# Designing a minibinder against phosphoribosyl-AMP cyclohydrolase

The target is phosphoribosyl-AMP cyclohydrolase from Actinomycetota, or possibly one domain of it.

Target sequence: MVYNADGLVPAIAQCVDTGDILMMAWMNAESLRMTFAEGRMVYYSRSRSELWRKGDTSGDRQFVREAYYDCDGDTLLFKVDQEGRGACHTGERSCFYRAFGEDE

Starting minibinder: GHREEIVVLPFRFIIIPEGENVTIYKENLDPKVKNSHIKIFALRKDLEEILKIILGDDFKKLQ

Computed backbone of the complex, before any changes:
């Protein structure tokens, strides 16, 4: 894996059943190991400088089915079963719900 | 190609190489874990690195 200067790699979560892109967040080596060990997404929160076990509080866990990395090894893709209401803290299924030009 | 099986409890790995690629089927054998199967798609040359990431210190048990 190719980590950036802060020891982080971007990771994309995609719904395994629908193909929807749910969110993007950051991982470090420890969060990646925990993700594989537990079978659910663990991210690294840059703002809190700590591991972020996605869904522990809200119940919106992301269970890993498939894992990929890109051709340069600097971006990860996880196909997940999204538990609960969705991936976004706003309550949306996907964090990518605002469109250019139509956001009013 | 030639599949391999590796067991480092609680995990079982089935490793299937095909050309320059490898598919790693990781299973958690703990009966309490309901979501136990993950497929990992990687380059064959990266297999050792991937196993080290997943197993951490337990990787030493393979050597």

Every structure and outcome here is a computed prediction, and none comes from an experiment.

1. The first candidate combines L43M in the binder's fourth strand with D46G in its helix. Both original residues engage target Tyr69, Leu43 through a backbone hydrogen bond and Asp46 through a hydrogen bond and packing. The pair ranks worse than the starting design, which remains the running best. Neither Met43 nor Gly46 holds a steady contact, and binder Ala42 also leaves Tyr69. Losing hold of that tyrosine is the likely cost, though either replacement could be responsible.

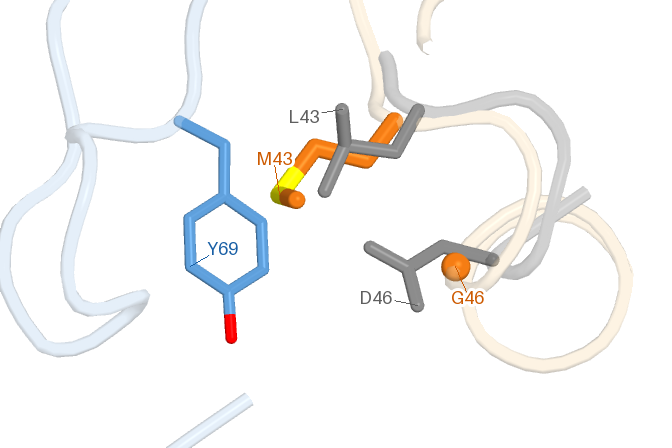
L43M and D46G beside target Tyr69, with old side chains in gray, new ones in orange and target residues in blue. The close-ups each come from a single predicted structure, whose polar contacts are dashed; the description keeps to bonds found in a majority of the models.

2. Next come N35K in a binder loop and I54M in the helix. Asn35 rests against target Phe63 and hydrogen-bonds to Arg65, while Ile54 lies against target Phe36. This candidate is inferior by the score and is dropped. Lys35 forms a salt bridge with target Asp81, and Met54 still reaches Phe36. The new charge pair may not repay the loss of the asparagine's contacts, or flexible methionine may fit less well than isoleucine.

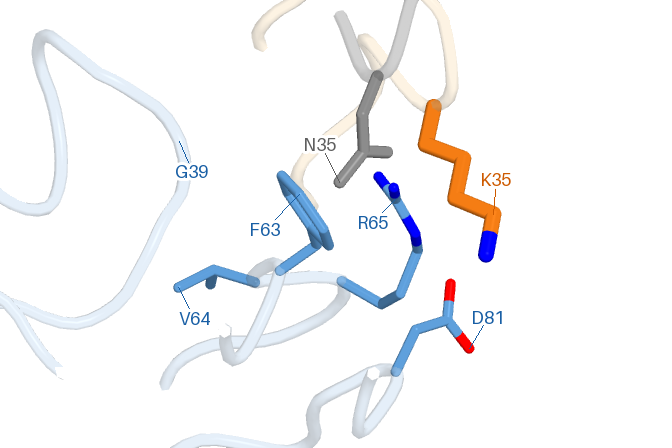
N35K with target Phe63, Arg65 and Asp81 among the surrounding residues.

3. D46K and I54V both alter the binder's helix, where Asp46 hydrogen-bonds to target Tyr69 and Ile54 touches target Phe36. The modelled interface deteriorates sharply. The binder can no longer be placed with confidence, so there are no new contacts to interpret. Reversing a charge beside Tyr69 and shortening a hydrophobic side chain beside Phe36 are both plausible causes.

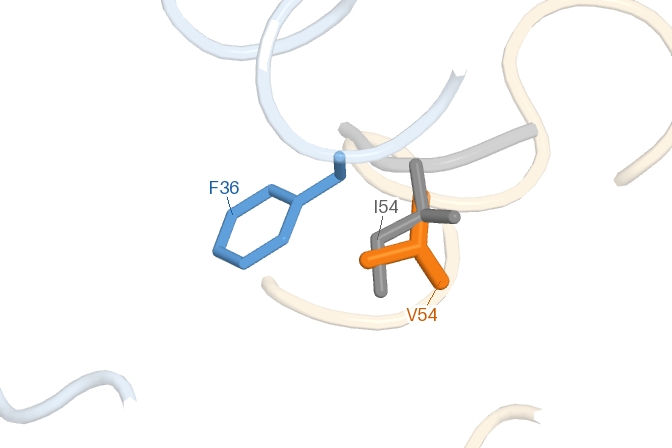
The I54V replacement next to target Phe36.

4. H2P changes a binder loop residue with no lasting target contact, and I38Q changes a fourth-strand residue that sits against target Val64. The candidate ranks better and becomes the running best. Pro2 has no steady contact either, but Gln38 keeps the Val64 packing, hydrogen-bonds to that residue's backbone and reaches target Arg65. The amide may help in this setting, although proline could also contribute by stiffening the start of the chain.

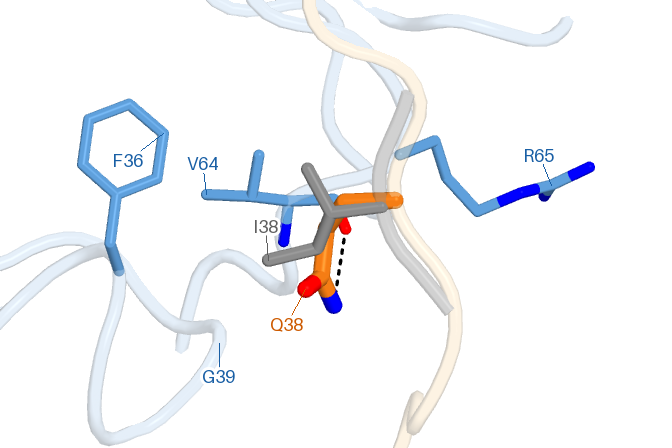
I38Q among target Phe36, Gly39, Val64 and Arg65.

5. This candidate pairs I14T, in the binder's second strand, with Q38I. Ile14 has no regular partner on the target, whereas Gln38 contacts target Val64 and Arg65. It ranks worse, so neither replacement is kept. Ile38 touches only Val64, Thr14 makes no steady contact, and binder Phe11 and Lys26 lose their packing against target Ala37 and Phe36, respectively. The missing amide could matter, but so could a disturbance of the binder's sheet by the more polar threonine.

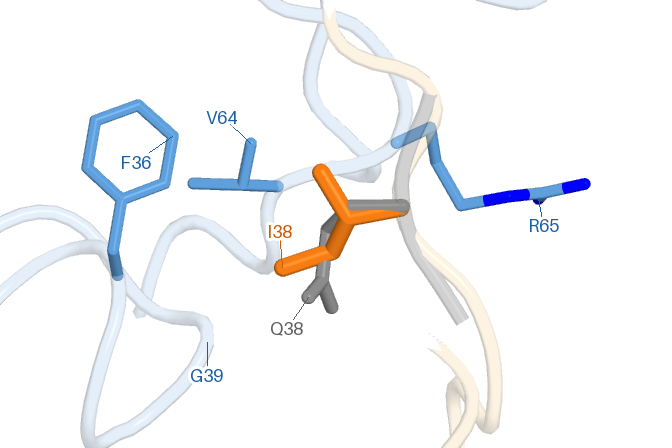
Q38I shown with target Phe36, Gly39, Val64 and Arg65.

6. P17Y falls in the binder's second strand and K26L in its third. Pro17 has no steady target contact, while Lys26 leans on target Phe36 and hydrogen-bonds to its backbone. The modelled interface improves, and both replacements are carried forward. Leu26 keeps the packing without the hydrogen bond, and Tyr17 does not engage the target. Binder Asn28 now bonds to the backbone of target Ala37, and binder Val33 meets target Glu38. Binder Gln38 shifts its hydrogen bond from the Val64 backbone to that of Phe36, while binder Ile53 slips off Phe36. A nonpolar leucine probably suits the aromatic ring better than lysine does, though an indirect effect of Tyr17 is possible.

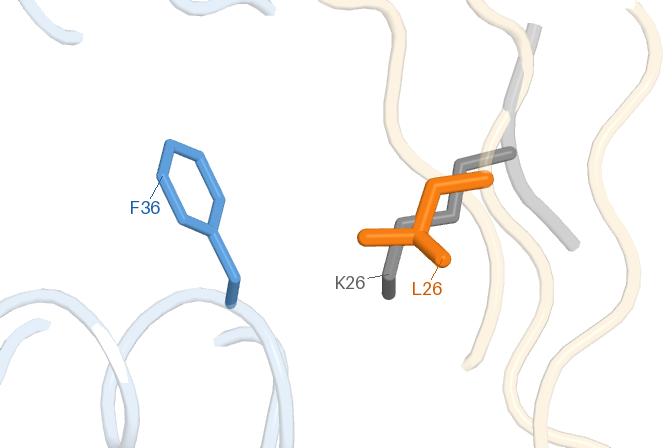
The K26L replacement beside target Phe36.

7. The replacements here are N35F and I54Q. In the running best, the binder's loop residue Asn35 hydrogen-bonds to the backbone of target Gly39 and Val64 and touches Gly39 and Phe63, and binder Ile54 covers target Phe36. The result is far inferior by the score, and no reliable binding arrangement emerges. Phenylalanine cannot make the amide's hydrogen bonds, and glutamine brings a polar group to a hydrophobic contact, so either could be at fault.

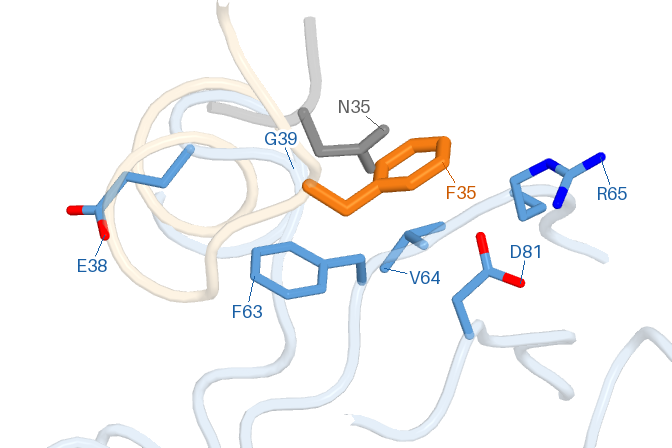
N35F overlaid on the running best's pose, near target Gly39, Phe63, Val64 and Arg65.

8. F11Y and F41M change two binder phenylalanines. Phe11, in the second strand, touches target Ala37. Phe41, in the fourth, lies against target Glu66 and Tyr68 and pairs backbone to backbone with Ala67. This candidate ranks far worse, and its position on the target is uncertain. Methionine may be a poor substitute for a flat ring, but its effect cannot be separated from that of the new hydroxyl at position 11.

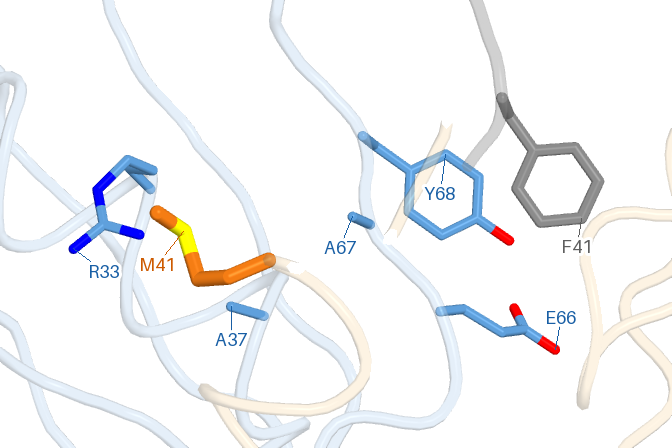
F41M laid onto the running best's pose, with target residues including Glu66, Ala67 and Tyr68.

9. L26Y and I54V replace two binder residues that both rest on target Phe36, one from the third strand and one from the helix. A large deterioration of the modelled interface follows. Both new residues still touch Phe36, Tyr26 adds a hydrogen bond to its backbone, and binder Ile53 returns to it, but binder Ile40 loses target Ala67. Enlarging one side chain while trimming the other may shift the fit around the ring.

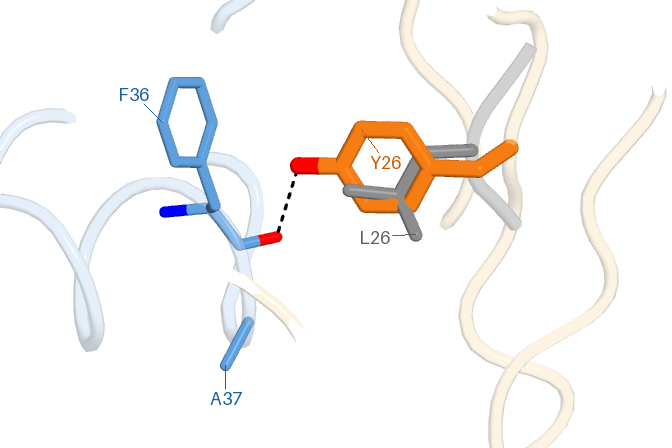
L26Y alongside target Phe36 and Ala37.

10. N28G, made alone, removes the third-strand side chain of a binder residue that hydrogen-bonds to the backbone of target Ala37. The ranking is essentially unchanged, and the running best keeps Asn28. Gly28 has no persistent contact with the target, which suggests that the bond contributes little. That is common for polar contacts that water can readily replace.

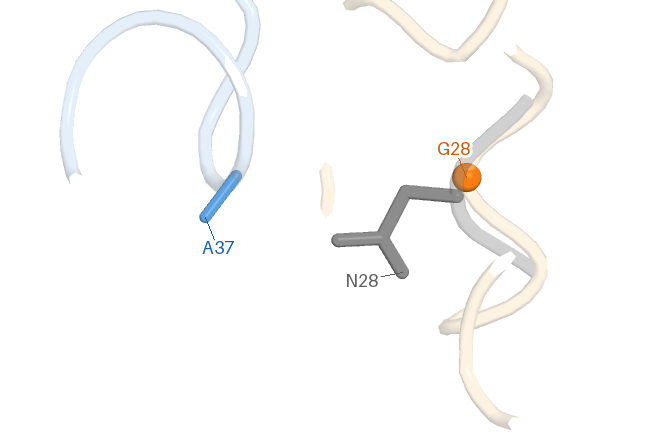
The N28G replacement near target Ala37.

11. I40V and F41I are neighbours in the binder's fourth strand. Ile40 fits against target Phe36 and Ala67, and Phe41 spans target Glu66 and Tyr68 while its backbone bonds to Ala67. Together they rank far worse. The prediction settles on no trustworthy placement for the binder. Valine and isoleucine both favor strands, so lost side-chain volume and shape seem a likelier cause than lost strand character.

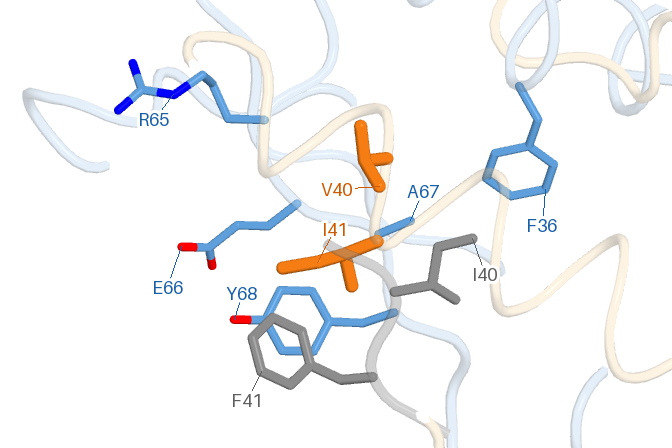
I40V and F41I superimposed on the running best's pose, by target Phe36, Glu66, Ala67 and Tyr68.

12. I40T is tried with the helix replacement I50M. Binder Ile40 contacts target Phe36 and Ala67, while binder Ile50 only grazes target Tyr69. By the score, the candidate is greatly inferior. Met50 does settle against Tyr69, and binder Ile53 regains Phe36, but Thr40 hardly reaches its partners. Binder Lys39 also loses its packing and salt bridge with target Glu66, and binder Val33 leaves target Glu38. A small polar residue at position 40 probably underfills a hydrophobic site, though Met50 may share the blame.

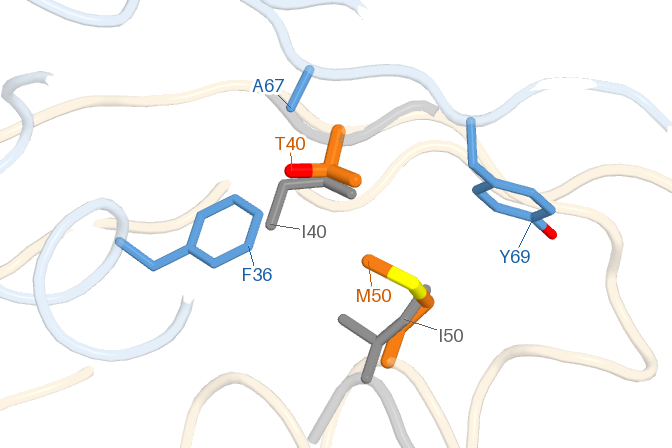
I40T and I50M with target Phe36, Ala67 and Tyr69.

13. F41L is a single replacement of the binder ring that lies against target Glu66 and Tyr68. The modelled interface deteriorates severely, leaving no dependable picture of the complex. This time the effect belongs to position 41 alone. Since the candidates carrying methionine or isoleucine here fare similarly, the site appears to need the broad aromatic face of phenylalanine as well as its hydrophobicity.

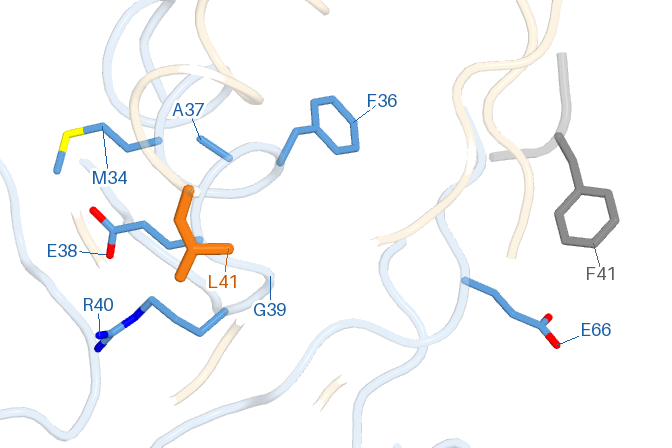
F41L placed on the running best's pose, with target residues including Phe36, Ala37 and Glu66.

14. Q38I now comes on its own. At this stage binder Gln38 hydrogen-bonds to the backbone of target Phe36 and touches Phe36, Gly39 and Val64. The candidate is superior by the score and takes over as the running best. Ile38 keeps that packing, and binder Ile53 regains Phe36. Binder Asn35 trades its bonds to target Gly39 and Val64 for a backbone hydrogen bond with Arg65, and binder Lys39 loses its salt bridge to target Glu66. Isoleucine plausibly suits these largely nonpolar surroundings. The contrast with candidate 5 suggests either that I14T causes the loss there or that the preference at position 38 changes once Tyr17 and Leu26 are present.

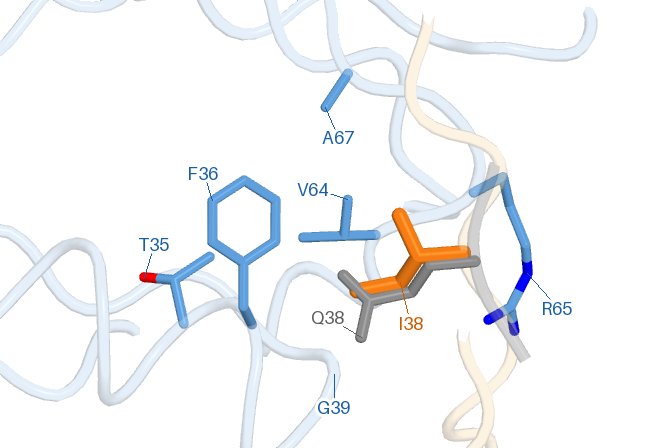
Q38I amid target residues including Phe36, Gly39, Val64 and Arg65.

15. S36H, in the binder's fourth strand, is combined with I54K. Binder Ser36 only brushes the target stretch from Phe36 to Gly39, and binder Ile54 sits against target Phe36. The pair ranks much worse. His36 hydrogen-bonds to the backbone of target Phe36 and Ala37 and touches Glu38 and Gly39, while Lys54 stays on Phe36 and bonds to the backbone of target Arg33. However, binder Ile38 loses Gly39 and binder Ile40 loses target Ala67. The new polar contacts may come at the price of displacing the strand's hydrophobic residues.

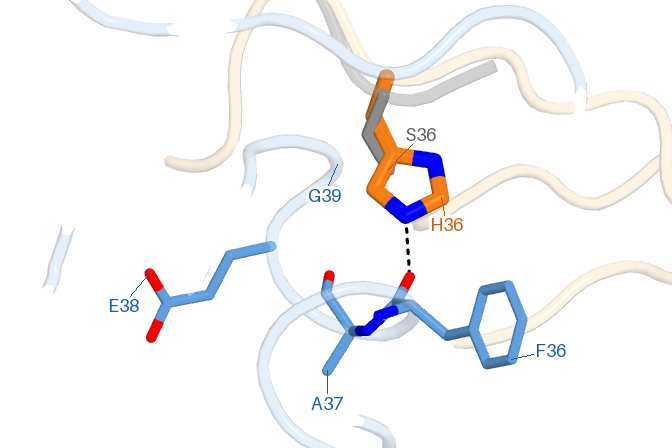
S36H facing target Phe36, Ala37, Glu38 and Gly39.

16. L26Y by itself exchanges the binder leucine on target Phe36 for a larger, aromatic residue. It proves far inferior by the score. Tyr26 touches Phe36 and hydrogen-bonds to its backbone, and binder Lys34 gains target Phe63. Meanwhile binder Ile38 loses target Gly39, and binder Asn35 switches from target Arg65 back to Gly39 and Val64. Accommodating tyrosine seems to rearrange the neighbouring contacts, which may also explain part of the result for candidate 9.

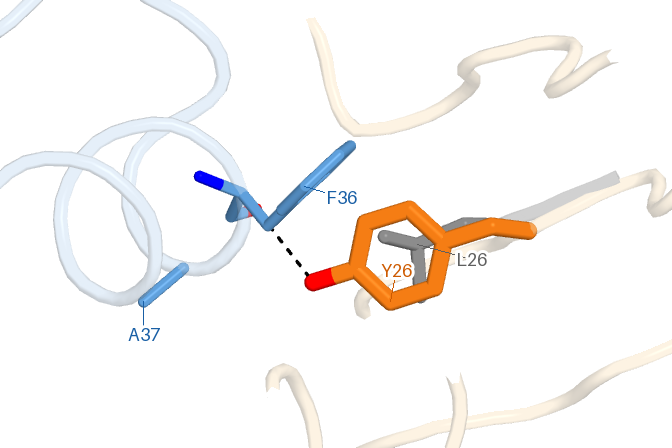
The L26Y replacement with target Phe36 and Ala37.

17. L26K and S36T alter the binder's Leu26, which rests on target Phe36, and its Ser36, which skims target residues 36 to 39. The modelled interface deteriorates greatly, and the running best stands. Lys26 bonds to the Phe36 backbone but no longer packs against that residue, and Thr36 has no steady contact. Binder Val33, Asn35 and Ile38 lose their respective links to target Glu38, Arg65 and Gly39. This fits a preference for leucine at position 26, although the branched threonine may contribute.

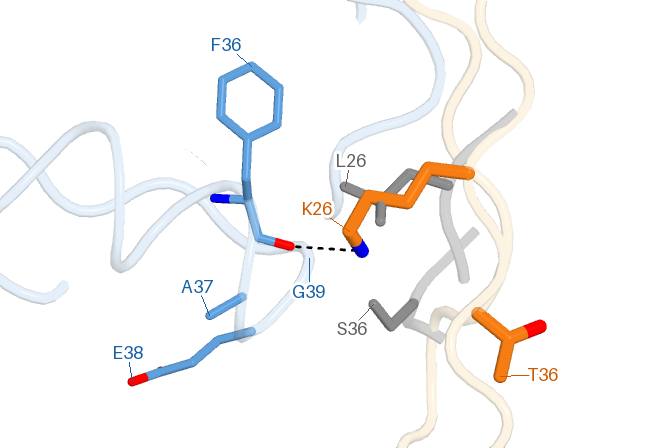
L26K and S36T beside target Phe36, Ala37, Glu38 and Gly39.

The best design overall is candidate 14: GPREEIVVLPFRFIIIYEGENVTIYLENLDPKVKNSHIKIFALRKDLEEILKIILGDDFKKLQ

It differs from the start by H2P, P17Y and K26L, with position 38 back at isoleucine. It ranks far better than the starting design, and its interface is predicted with confidence.

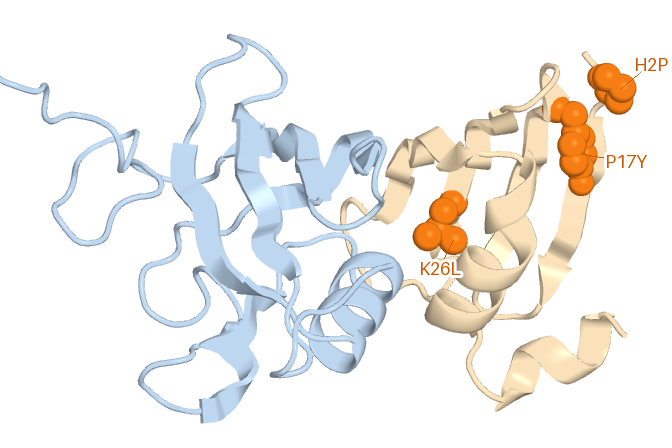
The whole final complex, with the target in pale blue, the binder in pale orange and side chains that differ from the start as orange spheres.

Against this target, the predictions favor a binder strand that pairs with the target's strand from Arg65 to Tyr69, through backbone hydrogen bonds at binder Lys39, Phe41 and Leu43. Along that strand they favor an aromatic Phe41 against target Glu66 and Tyr68, with hydrophobic isoleucines at positions 38 and 40. The evidence is firmest for Phe41, since the preference at 38 may depend on context and position 40 changes only in pairs.

They also favor surrounding target Phe36 with aliphatic side chains, supplied by binder Leu26, Ile38, Ile40, Ile53 and Ile54. Short polar residues appear to suit the flanks, with binder Asn35 near target Phe63 and Arg65 and binder Asp46 on target Tyr69, though neither is tested alone.

The clearest replacements to avoid are leucine for Phe41 and tyrosine for Leu26. Paired replacements also argue against lysine at binder position 26, smaller or polar residues at 40 and 54, and larger ones at 36. Extra hydrogen bonds to the target's backbone around Phe36 are a poor trade for predicted binding when they disturb the hydrophobic packing there.